Q: The target is an IrrE N-terminal-like domain-containing protein from Companilactobacillus: MINDMTSALMNLAFDNNIAVIMEDKFSPYTPAAVDTKTKVIVINSNWHIQNQIPFQLAHEIGHVLNDDGSKACLYFSPSKFGIEGHANKTAIQLLIPLYFSNIEYIHANTVRFMEAFNIPLYLEDTVIDEIQSYYR

The starting nanobody, numbered sequentially, is: QVQLVESGGGLVQPGGSLRLSCAASGRPPPFSRINWVRQPPGKGLEWVSGILESVSYTTYADSVEGRFTIIRDNDKKMVYLQMTSLKTEDTAVYYCARTYGTRREYDYEGQGTQVTVSS

All structures and binding effects here come from computational prediction, not laboratory measurement.

The first mutant carries Pro30Ile, Leu52Tyr and Ser54Val. Pro30 rests on the target's Pro97 and Leu98, while the other two only graze its surface. What happens?

A: Predicted affinity falls sharply. No reliable pose emerges to explain why, and the starting nanobody remains the template.

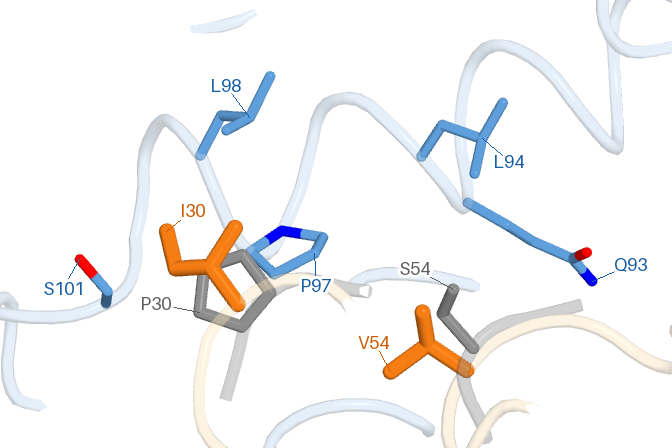
Pro30Ile and Ser54Val (old side chains gray, new orange) near target Gln93, Leu94, Pro97 and Leu98 (blue). Dashes in these pictures mark polar contacts in a single prediction; the discussion ignores those that don't recur across predictions.

Q: What about Pro29Leu, Phe31Arg and Tyr57His? Pro29 has no lasting contact, Phe31 lies against target Ala8, Leu9, Leu12, Leu94 and Leu98, and Tyr57 meets target Leu65.

A: Predicted affinity rises, making this the template. Arg31 touches target Asn11 and Leu12 and forms a salt bridge with Asp15. His57 rests on target Leu65 and hydrogen-bonds to its backbone. Binder Leu52 now meets that leucine too, while Leu29 stays unengaged. The polar bonds may explain the gain, though no mutation is isolated.

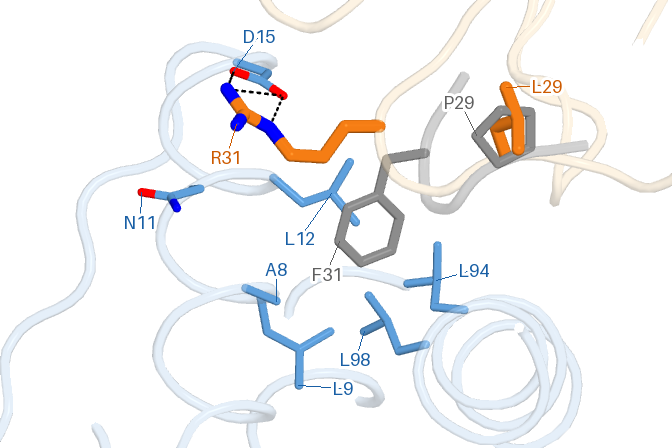
Phe31Arg and Pro29Leu, with target Asn11, Leu12 and Asp15.

Q: Arg31Met replaces that salt-bridging arginine, and Val55Tyr a valine nestled against target Thr90, Gln93 and Leu94. How does the pair fare?

A: It underperforms badly in silico, with no dependable pose. Lost charge, added bulk or both could be responsible.

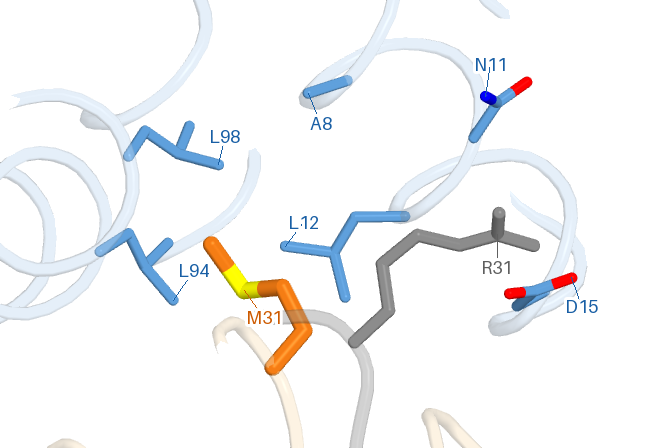
Arg31Met beside target Asn11, Leu12 and Asp15.

Q: And Val55Ala alone, at that same Thr90, Gln93 and Leu94 patch of the target?

A: Predicted affinity is far lower, and the nanobody's placement is uncertain. Alanine lacks valine's branches, so it probably leaves the patch underfilled.

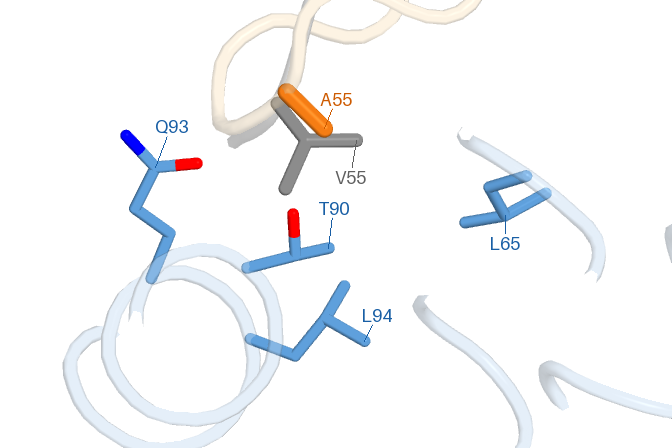
Val55Ala overlaid on the template's pose, near target Thr90, Gln93 and Leu94.

Q: Suppose Val55Tyr comes with Arg33Asn and Gly101Arg? Arg33 hydrogen-bonds to target Asn16, and Gly101 brushes target Asp15.

A: Predicted affinity falls steeply, with no trustworthy pose. The shorter asparagine may not reach target Asn16, but the three effects cannot be separated.

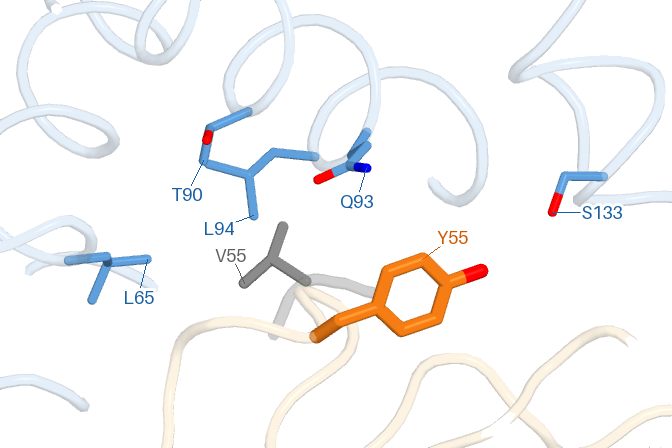
Val55Tyr overlaid on the template's pose, near target Leu65, Thr90 and Leu94.

Q: How about Ser54Leu, His57Ile and Gly101Lys? Ser54 skims target Gln93, Leu94 and Pro97, His57 bonds to target Leu65, and Gly101 makes little contact.

A: This mutant greatly underperforms the template in silico and cannot be placed reliably. Isoleucine's side chain cannot hydrogen-bond, which may contribute.

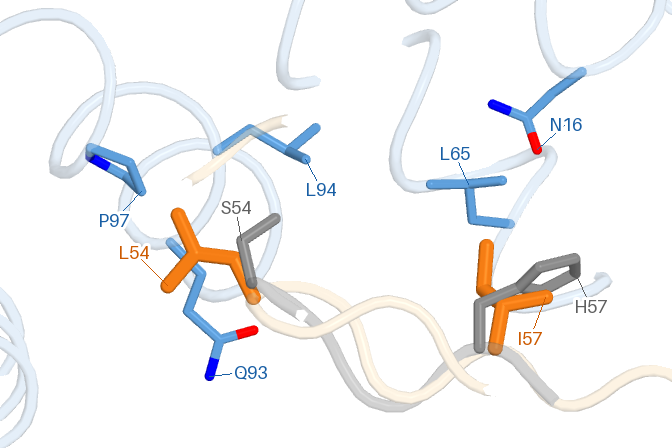
His57Ile and Ser54Leu overlaid on the template's pose, with target Leu65, Gln93 and Pro97.

Q: What do Pro30Ala, Arg31His and Ser54Val do? They replace the proline on target Pro97 and Leu98, the arginine paired with target Asp15, and the lightly touching serine.

A: Predicted affinity is much lower. Without a credible pose, reduced nonpolar contact and a lost salt bridge are only plausible causes.

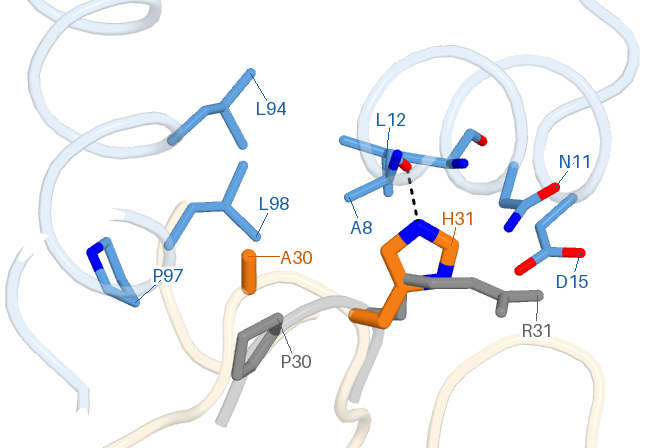
Arg31His and Pro30Ala near target Asp15, Pro97 and Leu98.

Q: And Arg31His with Leu52Tyr and Ser54Ala, where Leu52 leans on target Leu65?

A: Predicted affinity falls. His31 touches target Asn11 and Leu12 and hydrogen-bonds to the backbone of Ala8, but makes no salt bridge. Tyr52 meets target Leu12 and bonds to Asn16, which loses its bond to binder Arg33. Ala54 hardly engages. The new bonds seem a poor exchange for the old.

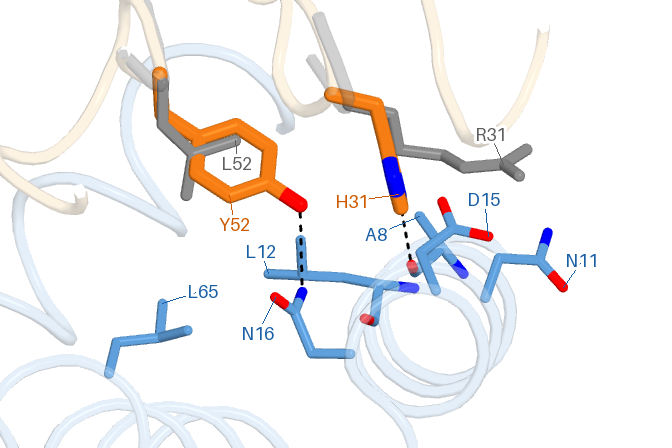
Arg31His and Leu52Tyr with target Ala8, Leu12, Asp15 and Asn16.

Q: What about Pro28Ser, Pro30Asn and Val55Ala? On the target, Pro28 contacts Tyr134, Pro30 contacts Pro97 and Leu98, and Val55 covers the Thr90 patch.

A: Predicted affinity falls a long way, leaving no clear pose. Val55Ala does that alone, so this says little about the prolines.

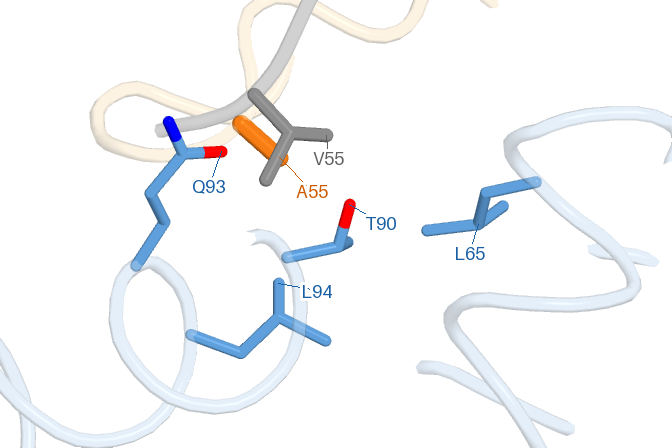
Val55Ala beside target Thr90, Gln93 and Leu94.

Q: Next come Ser54Val and Thr102Ser. Ser54 just reaches the target helix carrying Gln93, and Thr102 sits against target Asp15. What is the result?

A: The mutant outperforms the template in silico and replaces it. Val54 settles against target Gln93, Leu94 and Pro97, and the backbone of Ser102 hydrogen-bonds to target Asp15. Valine plausibly fills space that serine leaves open, though either mutation could supply the gain.

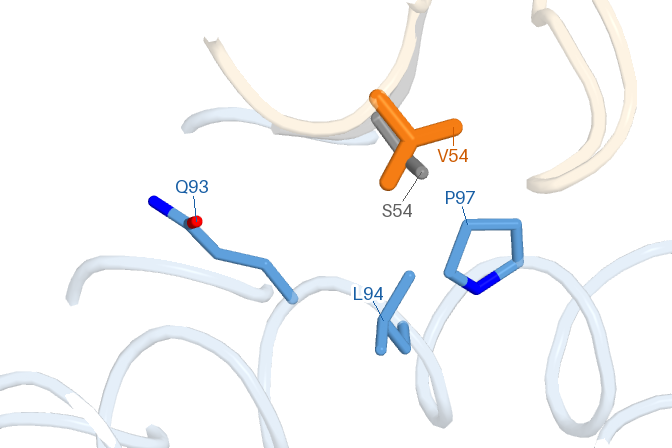
Ser54Val with target Gln93, Leu94 and Pro97.

Q: What does Pro30Ile do alone? Pro30 now touches target Leu94, Pro97 and Leu98.

A: Predicted affinity is higher, and this becomes the template. Ile30 keeps those contacts and adds target Ala8 and Leu12, probably burying more nonpolar surface across two helices. The template now holds two of the first mutant's three mutations, suggesting that Leu52Tyr or the different background accounts for that earlier loss.

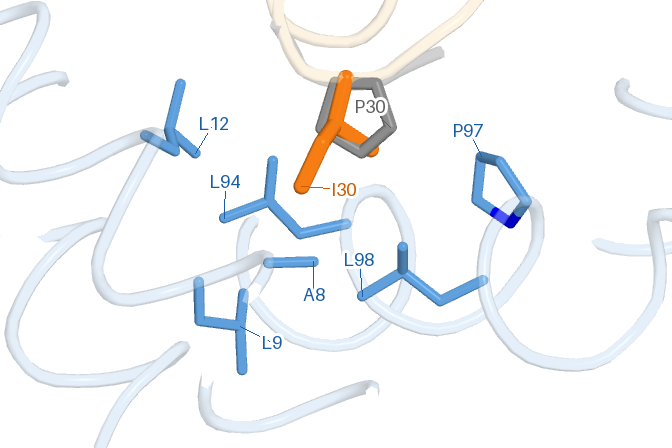
Pro30Ile among target Ala8, Leu12, Leu94, Pro97 and Leu98.

Q: How do Ile30Trp, His57Ile and Ser102Arg fare? Ile30 spans those helices, His57 bonds to target Leu65, and Ser102 now only brushes target Asp15.

A: They underperform severely in silico, with no settled pose. Tryptophan may be too large, and the histidine's hydrogen bond is no longer possible, but neither cause is isolated.

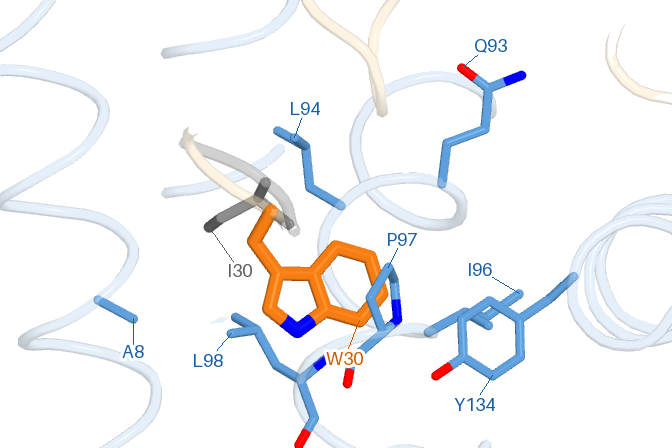
Ile30Trp overlaid on the template's pose, near target Ala8, Leu94, Pro97 and Leu98.

Q: And Arg31Leu alone, where arginine touches target Asn11 and Leu12 and pairs with Asp15?

A: Predicted affinity is far lower, and the pose is unresolved. Leucine offers nonpolar contact but no charge, which suggests that the salt bridge matters.

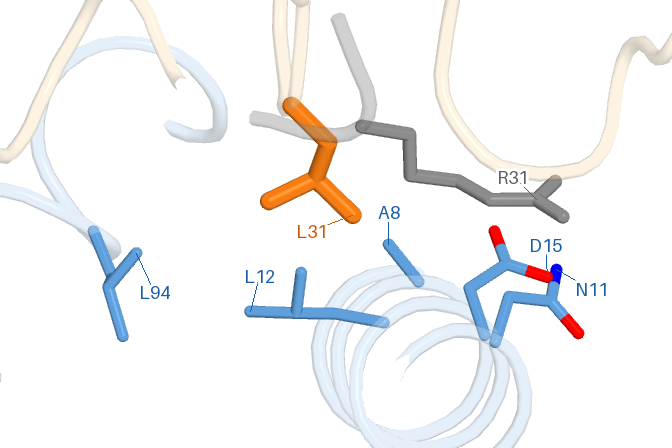
Arg31Leu beside target Asn11, Leu12 and Asp15.

Q: What about Val55Tyr by itself, replacing the valine on target Thr90, Gln93 and Leu94?

A: Predicted affinity falls sharply. Tyr55 touches target Leu65 and Thr90 and hydrogen-bonds to Asn66, but gives up Gln93 and Leu94. Binder Val54 also loses target Gln93. Since alanine fares poorly too, the site seems to need a closely matched size more than another hydrogen bond.

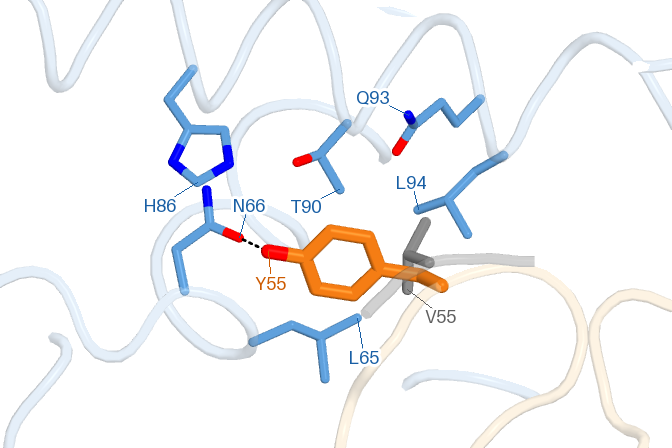
Val55Tyr with target Leu65, Asn66, Thr90, Gln93 and Leu94.

Q: His57Met changes the residue that rests on target Leu65 and bonds to its backbone. What follows?

A: Much lower predicted affinity, with no reliable placement. Methionine could lie against leucine but cannot donate that hydrogen bond, so histidine's compact polar ring probably suits this spot better.

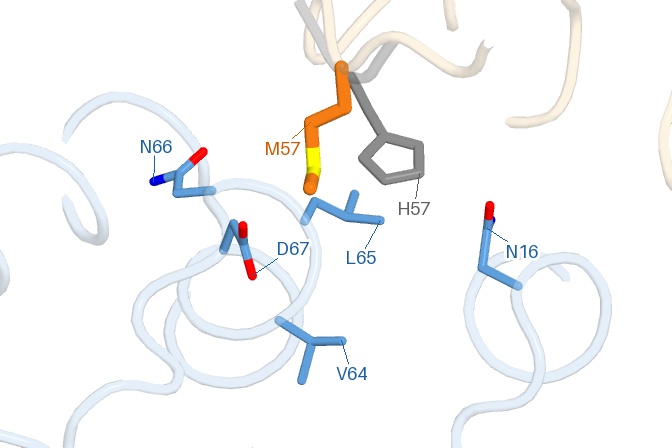
His57Met overlaid on the template's pose, near target Val64, Leu65 and Asn66.

Q: And Arg27Ile, Val55Met and His57Phe? Arg27 lies along target Tyr134 and Tyr135, Val55 on the target's Thr90 patch, and His57 on its Leu65.

A: The mutant underperforms by a wide margin in silico. No convincing pose reveals why, although positions 55 and 57 are both sensitive to single mutations.

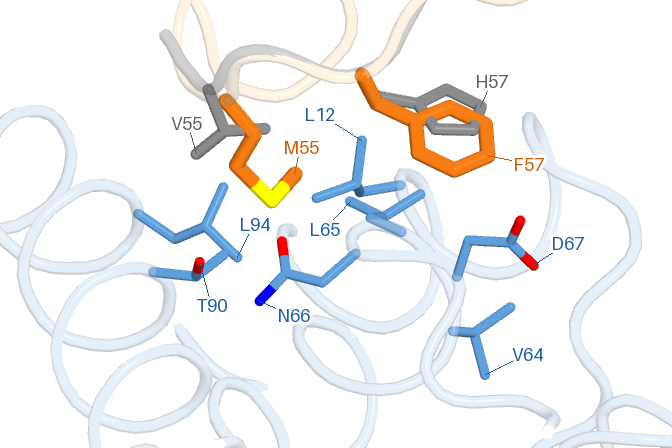
Val55Met and His57Phe overlaid on the template's pose, with target Leu65, Thr90 and Leu94.

Q: What about Ile30Leu, Arg31Lys and Gly101Arg? Ile30 bridges the two target helices, Arg31 pairs with target Asp15, and Gly101 grazes that aspartate.

A: Predicted affinity falls steeply. Leu30 misses target Pro97, Lys31 keeps the salt bridge but loses target Asn11 and Leu12, and Arg101 finds no stable partner. Binder Pro28 gains contact with target Tyr134, but binder Arg33 and Lys77 lose their hydrogen bonds to target Asn16 and Arg136. Shape may matter alongside charge, though the mutations are not separated.

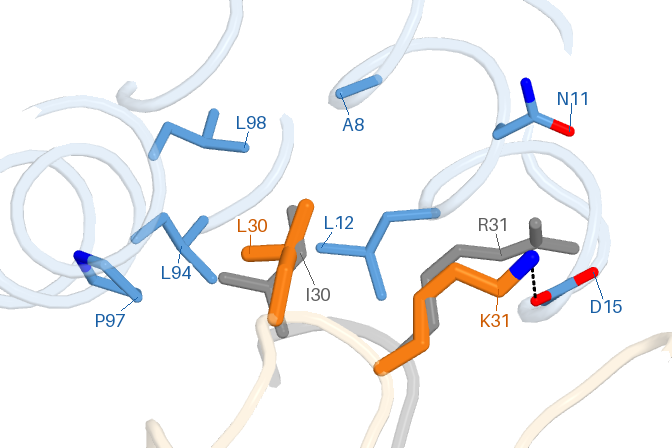
Ile30Leu and Arg31Lys near target Asn11, Leu12, Asp15 and Pro97.

Q: Which design is best overall?

A: The one carrying Pro29Leu, Pro30Ile, Phe31Arg, Ser54Val, Tyr57His and Thr102Ser. Its predicted affinity is far higher than the starting nanobody's, and its interface is modelled with moderate confidence.

Its sequence is: QVQLVESGGGLVQPGGSLRLSCAASGRPLIRSRINWVRQPPGKGLEWVSGILEVVSHTTYADSVEGRFTIIRDNDKKMVYLQMTSLKTEDTAVYYCARTYGSRREYDYEGQGTQVTVSS

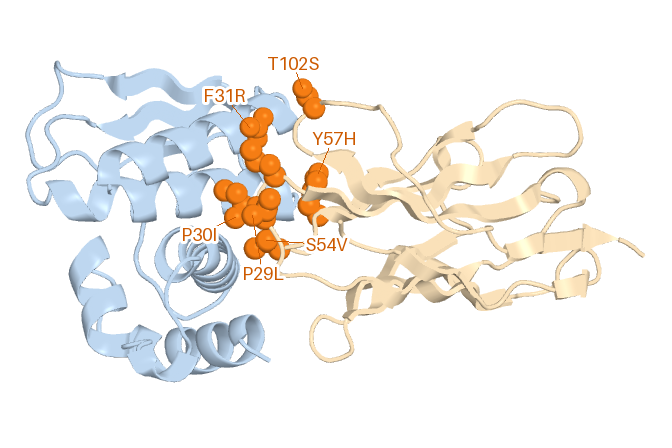
The whole complex, with the target pale blue, the binder pale orange and the mutated side chains as orange spheres.

Q: What does this target want from a binder?

A: The predictions favor branched nonpolar side chains fitted closely to its helices: Ile30 between target Ala8, Leu12, Leu94, Pro97 and Leu98, with Val55 and probably Val54 along the target face from Thr90 to Pro97.

Around these, they favor polar residues that combine close contact with a specific bond: Arg31 to target Asp15, and His57 to the backbone of target Leu65. The best design also retains Arg33 on target Asn16, Arg27 on target Tyr134 and Tyr135, and Asp75 and Lys77 on target Arg136, though their individual contributions are untested.

Single mutants argue against leucine at binder position 31, alanine or tyrosine at 55, and methionine at 57. Tryptophan at 30, tyrosine at 52 and positive charge at 101 appear only in combinations with lower predicted affinity, so the case for avoiding them is less certain.